Nanobody mutations against DNA-binding protein HU-beta

The target was HU-beta, a small bacterial DNA-binding protein, and the binder was a 125-residue nanobody. The site was a helical surface that mixes basic, acidic and hydrophobic side chains. All structures and binding outcomes here came from computation, and none was measured.

Target sequence: MMNKAELLSTVAERAAMSKKDTARVVDTLMDTIAEALAKGEKVQLVGFGNFEVRERSARKGRNPQTGEEIQIQASKTPAFKPGKALKEKVV

Starting nanobody: QVQLVESGGGSVQAGGSLRLSCAASGQTDSIYRLGWFRQAPGKEREGVAALIPVLGSTYYADSVKGRFTVSLDNAKNTVYLQMNSLKPEDTALYYCAALDPGRGFVPVFEGFDYWGQGTQVTVSA

Structure prediction before any mutation:
């Protein structure tokens, strides 16, 4: 398993950049994606994949103790949908 | 290494305003996040406001949203905290803090590397 520190070192070496500059770029990338998702926007990296927010609608359920119908809250979760080119790399 | 020096504290009546300043010096070009924290007597230090300079993003504790504004003057390497509509519960020692990059995706008020000595804010009823 490659952790963040190992990934940063590998990227820095391959790009011929300092670890500090590489870390700033990576932090900025992650925060930029997160802020876009917080606004409900998608981040599309063609071929690699999309970052997006998946929503589950509010729905009805049952209270298991009473049998009464209850409201199950809507929810949001971040998700990554891999692109074709990335999927082909795994085969 | 980064040095942080706060100023602008003082005493005001409830409803008043103060502007805190935090001058940064040293290796400031690598700072990823700047923040303001506060500690009231007998309480744990808490995050108040934060700013990510490269993004221009700002974050606030719920208790200060709409009343406090954080901003940065890049030319002076100085971060400000404009505090409006002050309340007695805002009384605390206020600290400026800075974070180097490389900590990963962490909660906005965690992991700060550099701290100032603090400036006192006292809000009387």
């Amino acid at each position: 398993m490659m952790n963040k520190a190992e990934l940063l070192s590998t990227v820095a070496e391959r790009a011929a950049m300092s670890k500090k500059d590489t870390a700033r770029v990576v932090d900025t990338l992650m925060d930029t994606i997160a802020e876009a998702l917080a606004k409900g926007e998608k981040v599309q990296l063609v071929g690699f994949g999309n970052f997006e927010v998946r929503e589950r609608s509010a729905r009805k359920g049952r209270n298991p103790q009473t049998g009464e119908e209850i409201q199950i809250q809507a929810s949001k979760t971040p998700a990554f949908k891999p692109g074709k080119a990335l999927k082909e790399k795994v085969v | 290494q980064v040095q942080l020096v706060e100023s602008g504290g003082g005493s005001v009546q409830a409803g008043g305003s103060l502007r805190l300043s935090c001058a940064a010096s040293g290796q400031t070009d690598s700072i990823y996040r700047l923040g303001w924290f506060r500690q009231a007597p007998g309480k744990e230090r808490e995050g108040v406001a934060a700013l990510i300079p490269v993004l221009g993003s700002t974050y606030y504790a719920d208790s200060v949203k709409g009343r406090f504004t954080v901003s940065l003057d890049n030319a002076k390497n100085t971060v400000y905290l404009q505090m409006n509509s002050l309340k007695p519960e805002d009384t605390a020692l206020y600290y400026c803090a800075a974070l180097d990059p490389g900590r990963g995706f962490v909660p906005v008020f965690e992991g700060f590397d550099y701290w100032g000595q603090g400036t006192q804010v006292t809000v009387s009823a």

Numbering is sequential along each chain, not by an antibody scheme, and residues belong to the binder unless marked as the target's. In the starting model, CDR1 lay against target K20 and R24, with Y32 reaching target D27, T28 and D31. CDR2 met target T28, D31 and E35, while CDR3 touched target A23, R24, D27 and A34. Each design was made from, and compared with, the best so far, called the parent sequence.

With S30P and G104E, the binder's predicted hold on the target was stronger. In CDR1, S30 had hydrogen-bonded to target K20, whereas P30 lay against target R24 and made a backbone hydrogen bond to it. D29 traded its own bond to that arginine for a salt bridge with target K20, and P101 gained contact with target D27. Position 104 in CDR3 stayed peripheral, so the CDR1 rearrangement may have mattered more, though neither mutation was tested alone. Both were kept.

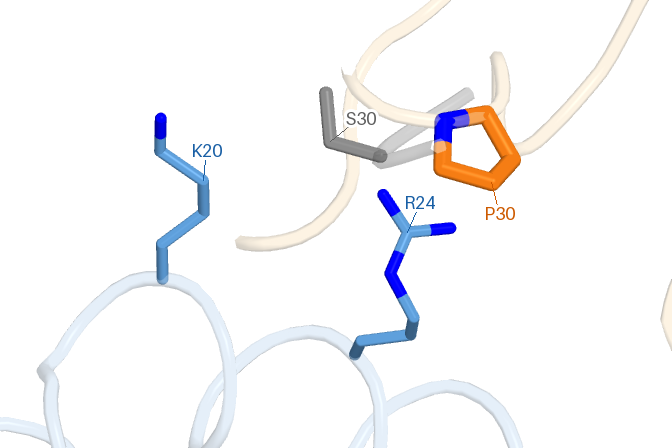
S30P beside target K20 and R24, with the old side chain gray, the new one orange and target residues blue. The close-ups each come from a single predicted structure, whose polar contacts are dashed; the text goes by what most predictions agree on, which may be fewer bonds.

In the P30V and I52H design, modelled recognition of the target was far poorer than in the parent sequence. P30 had engaged target R24, while I52 in CDR2 only grazed target D31 and E35. The variant could not be placed reliably, leaving the cause unclear, and it was dropped.

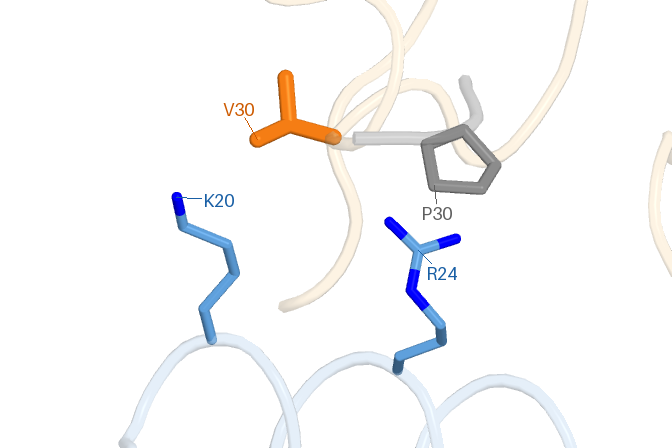
P30V overlaid on the parent's pose, near target K20 and R24.

As a result of Y32N and P101M, predicted affinity fell sharply, and no dependable complex emerged. Y32 had rested on target D27 and T28, hydrogen-bonding to their backbone and to target D31. The much shorter asparagine probably could not span that patch, although changing P101 in CDR3 may also have disturbed packing against target A23 and R24.

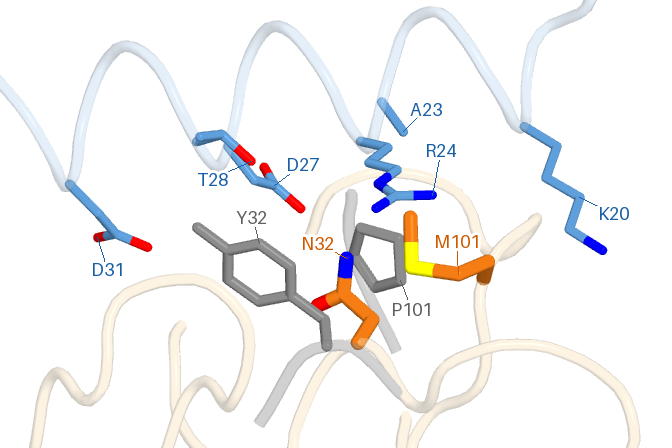
Y32N and P101M with target A23, R24, D27, T28 and D31.

The design carrying P101E and F105Y was expected to bind far more loosely, and its position on the target was uncertain. These CDR3 residues had covered separate patches, P101 at target A23, R24 and D27, and F105 at target M30 and A34. A glutamate so near target D27 could have been repelled, but the two mutations were not separated.

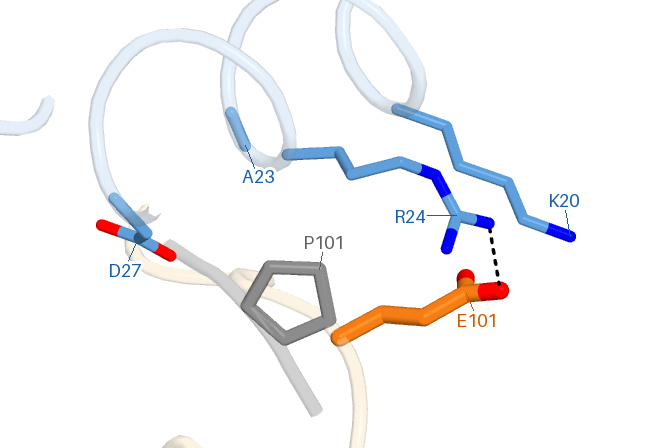
P101E beside target A23, R24 and D27.

With R33Q and G102R, the computed hold was much weaker, with no trustworthy binding geometry. Neutral glutamine could not preserve the salt bridge from R33 in CDR1 to target D31. G102 in CDR3 had approached closely enough to hydrogen-bond to target D27 through its backbone, perhaps leaving no room for arginine.

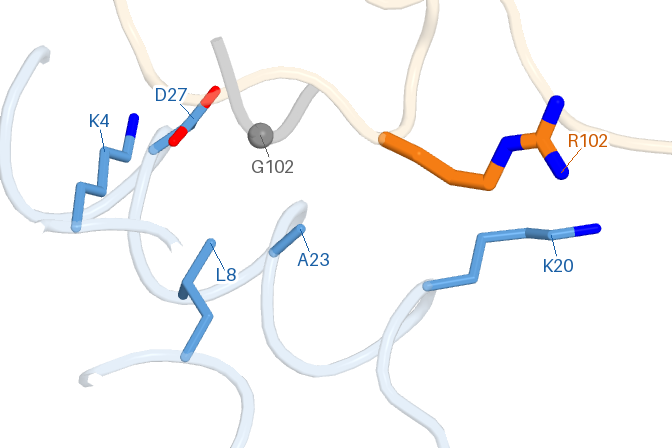
G102R overlaid on the parent's pose, near target K4, L8, A23 and D27.

For L55I with R103I, predicted recognition was far poorer, and the binder found no convincing placement. L55 in CDR2 had leaned on target D31, and R103 in CDR3 had made a backbone hydrogen bond to target K4. Isoleucine branches next to the backbone and might have altered the shape of either loop.

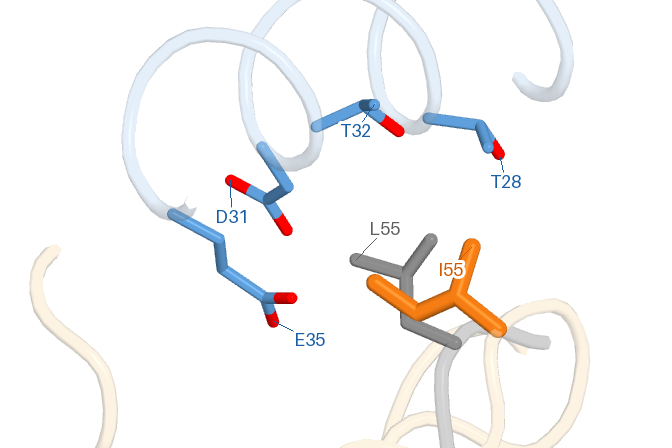
L55I beside target T28, D31, T32 and E35.

After V54A and L55I, predicted affinity roughly held, and the parent sequence stayed. In CDR2, the smaller A54 only brushed target T28, where valine had packed, while I55 kept the contact with target D31. F105 lost touch with target A34. Since isoleucine was tolerated at 55 here, R103I looked the likelier cause of the preceding loss.

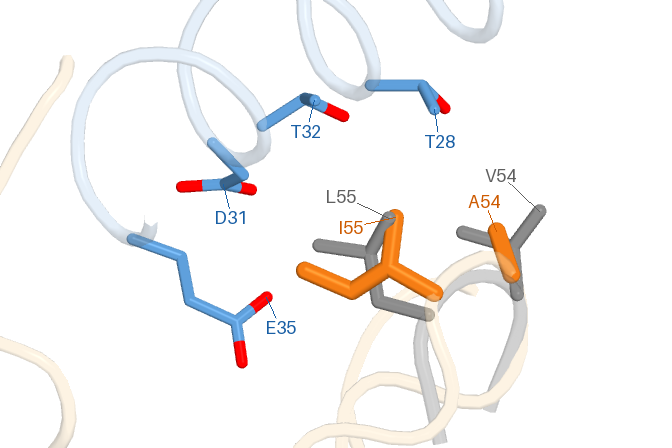
V54A and L55I with target T28, D31, T32 and E35.

The L55Y and G102F design was predicted to be a far looser binder, and its complex was unresolved. Aromatic rings replaced both the leucine against target D31 and the glycine bonded to target D27. Crowding was plausible at either position, especially where there had been no side chain.

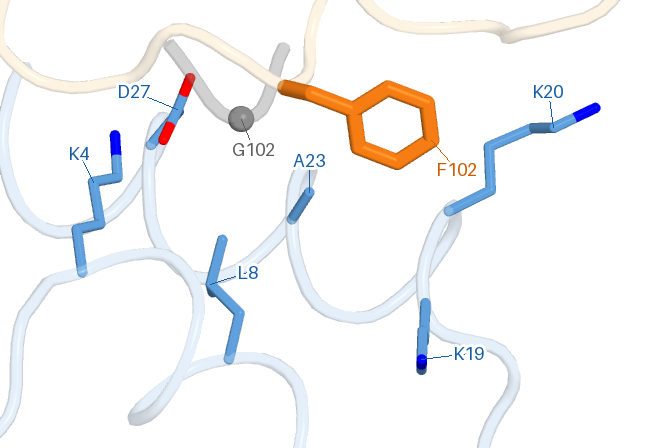
G102F overlaid on the parent's pose, near target K4, L8, A23 and D27.

In the V54R and G102Y design, the modelled hold was much weaker, again without a reliable placement. A long, charged arginine replaced the valine against target T28. The feature shared with earlier losses, however, was bulk at 102, which may have kept the backbone away from target D27.

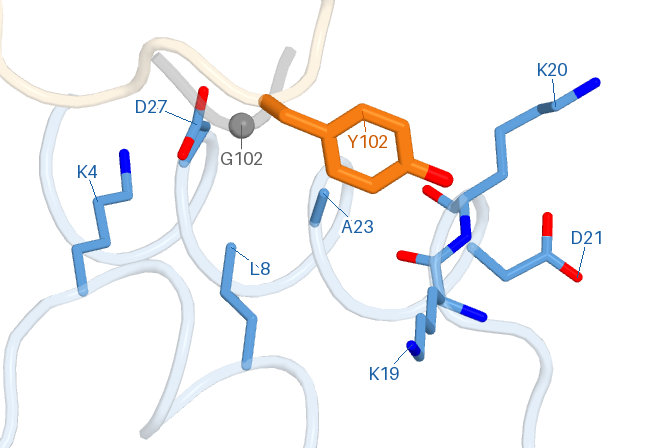
G102Y overlaid on the parent's pose, near target K4, L8, A23 and D27.

With P30D and F105Y, predicted recognition improved over the parent sequence. Y105 kept its ring against target M30, left target A34 and added a hydrogen bond to target D31, which phenylalanine's side chain cannot make. D30 lay against target K20, a suitable partner for an acid, and the backbone bond to target R24 returned to D29. The salt bridges from D29 and R33 were lost, as was P101's contact with target D27. Both mutations were carried forward, and the result pointed to P101E as the earlier liability alongside F105Y.

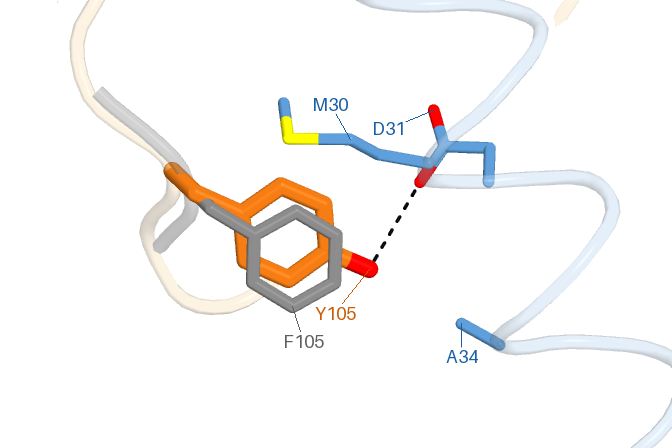
F105Y beside target M30, D31 and A34.

As a result of P101D and G102D, computed affinity dropped steeply, and no bound arrangement was well supported. P101 had rested on target A23 and R24, next to the bond from G102 to target D27. Two carboxylates near that acidic residue probably brought repulsion, besides removing the close fit glycine allows.

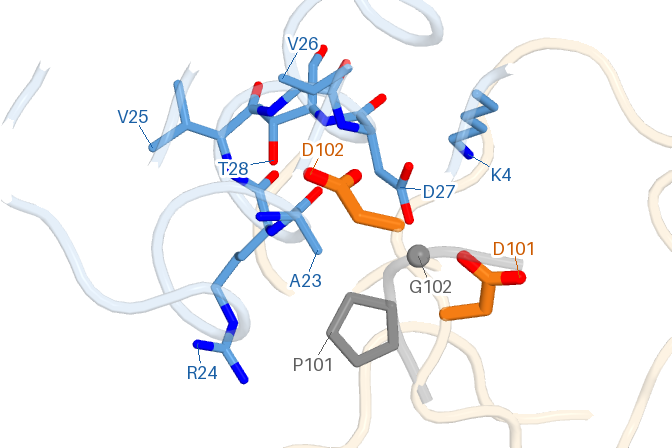
P101D and G102D overlaid on the parent's pose, near target A23, R24 and D27.

The L55Q and Y59H design was expected to bind much more loosely and could not be positioned with confidence. In CDR2, polar glutamine replaced a leucine lying across target T28 and D31, and histidine may have been too short to keep Y59's hydrogen bond to target E35. Either could have been responsible.

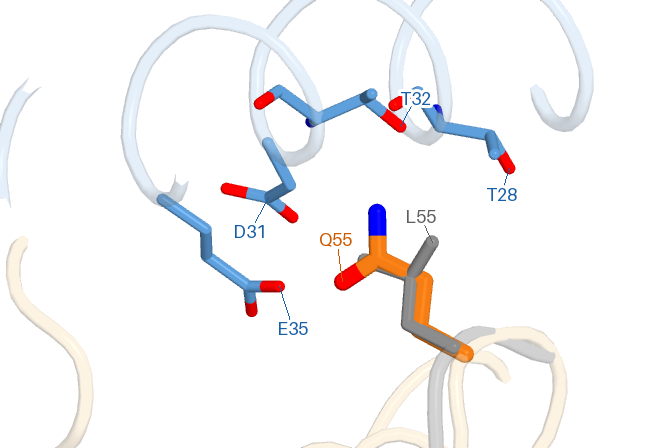
L55Q overlaid on the parent's pose, near target T28, D31 and E35.

With L55M and P101V, the binder's predicted hold was stronger. M55 retained the contacts with target T28 and D31 and extended to target E35, consistent with its longer, more flexible side chain. V101 sat on target A23 and R24 as proline had, and Y32 gained packing against target D31. The broader contact may explain the gain, though credit could not be divided. Both mutations entered the parent sequence.

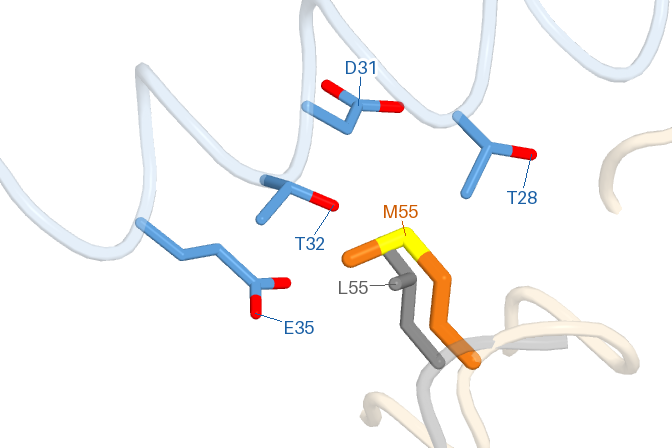
L55M beside target T28, D31, T32 and E35.

In the V54A and R103Q design, modelled recognition was poorer than in the parent sequence. Position 54 only skimmed target T28 before and after, and Q103 kept the backbone hydrogen bond to target K4. The contacts did not explain the decline.

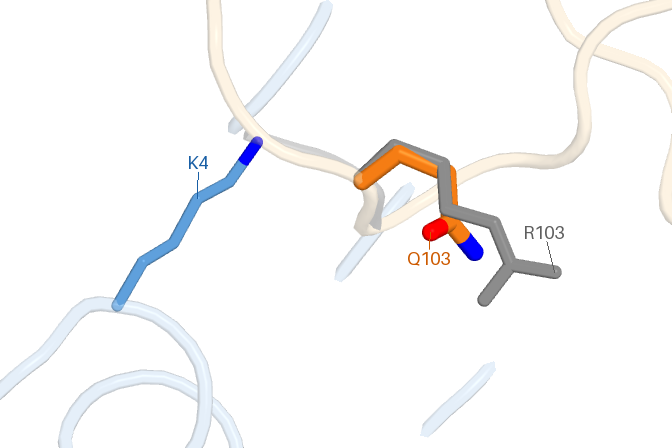
R103Q beside target K4.

Following G56R and R103Q, predicted affinity decreased. Position 56 in CDR2 made no lasting contact with either side chain, and the backbone bond to target K4 survived. D30 lost its packing against target K20, which may have contributed.

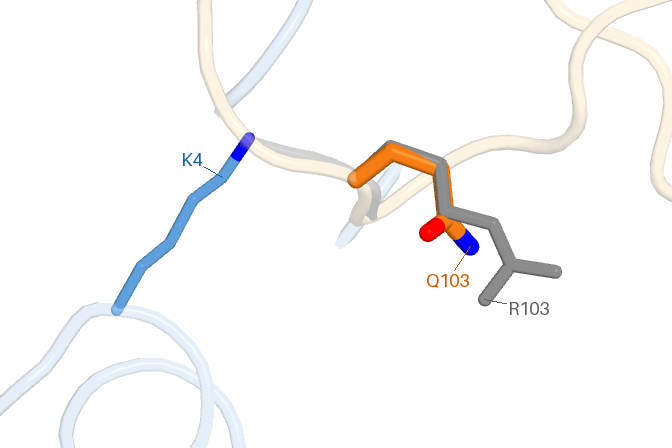
The R103Q mutation with target K4.

The L99K and P107G design was predicted to bind about on par with the parent sequence and was not adopted. Neither CDR3 position engaged the target steadily, before or after. R33 regained its salt bridge to target D31, without evident benefit.

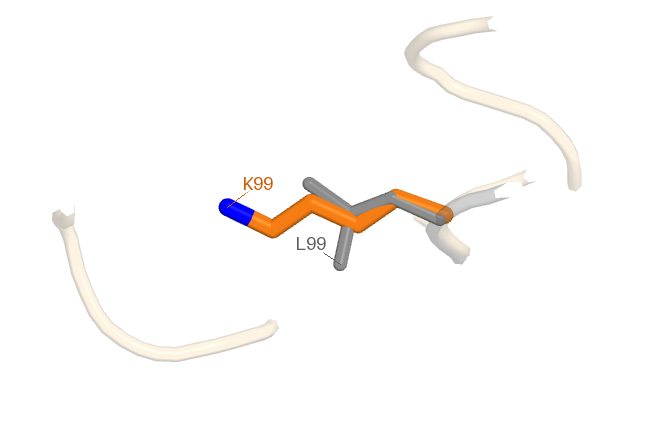
L99K, with no target residue close enough to be drawn.

With R103Q and E104N, the computed hold was weaker. Position 103 still bonded to target K4 through its backbone, and 104 still only grazed that lysine. Every design containing R103Q had declined, suggesting a role for arginine that the contacts missed, perhaps in loop shape or attraction to nearby target acids. The mutation was never tested alone.

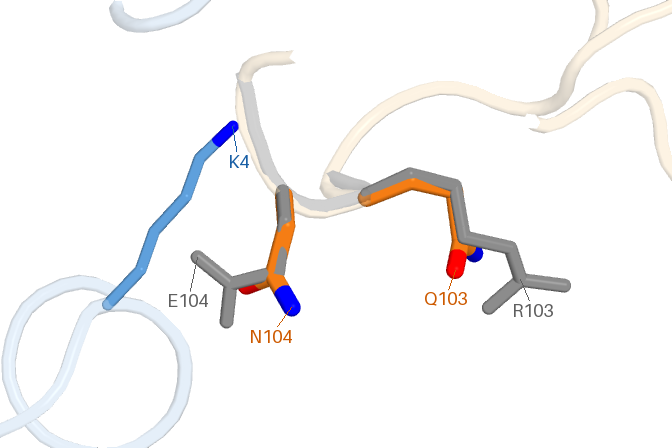
R103Q and E104N beside target K4.

For G102Y with E104W, predicted recognition was far poorer, and no credible complex formed. E104 had been marginal, near target K4, whereas G102 had supplied the backbone bond to target D27. Replacing the glycine was again the likelier cause, although the bulky tryptophan could have added to it.

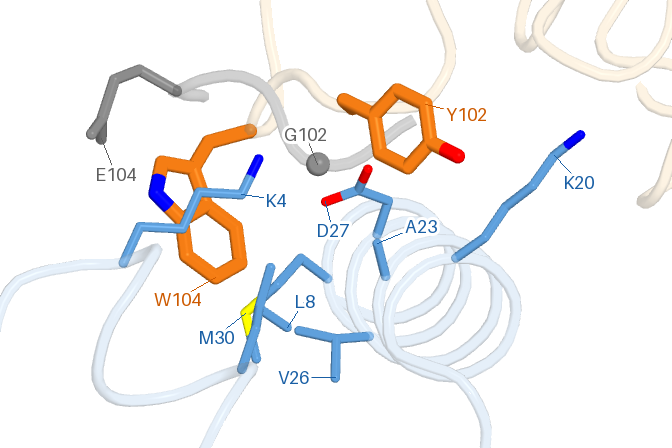
G102Y and E104W with target K4, L8, A23, D27 and M30.

The best design overall carried S30D, L55M, P101V, G104E and F105Y relative to the start. It was predicted to bind far better than the starting nanobody, through a confidently modelled interface in which D30 formed a salt bridge with target K20.

Final nanobody: QVQLVESGGGSVQAGGSLRLSCAASGQTDDIYRLGWFRQAPGKEREGVAALIPVMGSTYYADSVKGRFTVSLDNAKNTVYLQMNSLKPEDTALYYCAALDVGREYVPVFEGFDYWGQGTQVTVSA

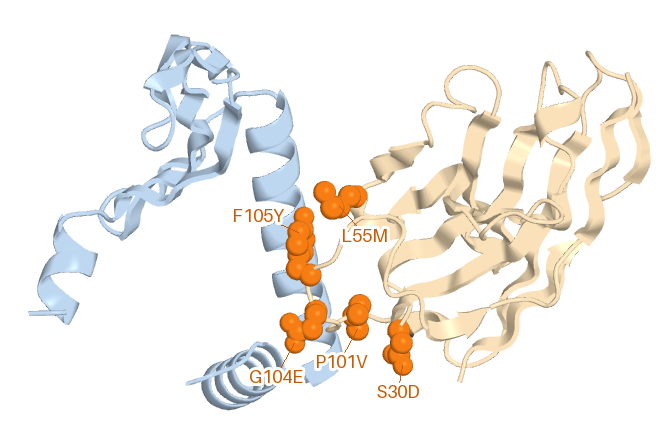
The final complex, with the target pale blue, the binder pale orange and side chains that differ from the start as orange spheres.

Overall, the predictions favored a binder that followed the changing chemistry along the target's helix. At the basic end, that meant an acid at 30 facing target K20, backbone bonds from D29 and I31 to target R24, and a compact nonpolar residue at 101 over target A23 and R24. In the middle, Y32 and Y105 combined ring packing with hydrogen bonds to target D31, while the backbones of G102 and R103 engaged target D27 and K4, respectively. At the acidic end, a flexible hydrophobic residue at 55 spanned target T28, D31 and E35, with S57 and Y59 hydrogen-bonding to that glutamate.

The predictions disfavored every replacement tried for G102 or R103, acids or methionine at 101, asparagine at 32, and glutamine or tyrosine at 55. Because mutations always came in pairs, these preferences remained inferences, best supported for keeping glycine at 102 and arginine at 103.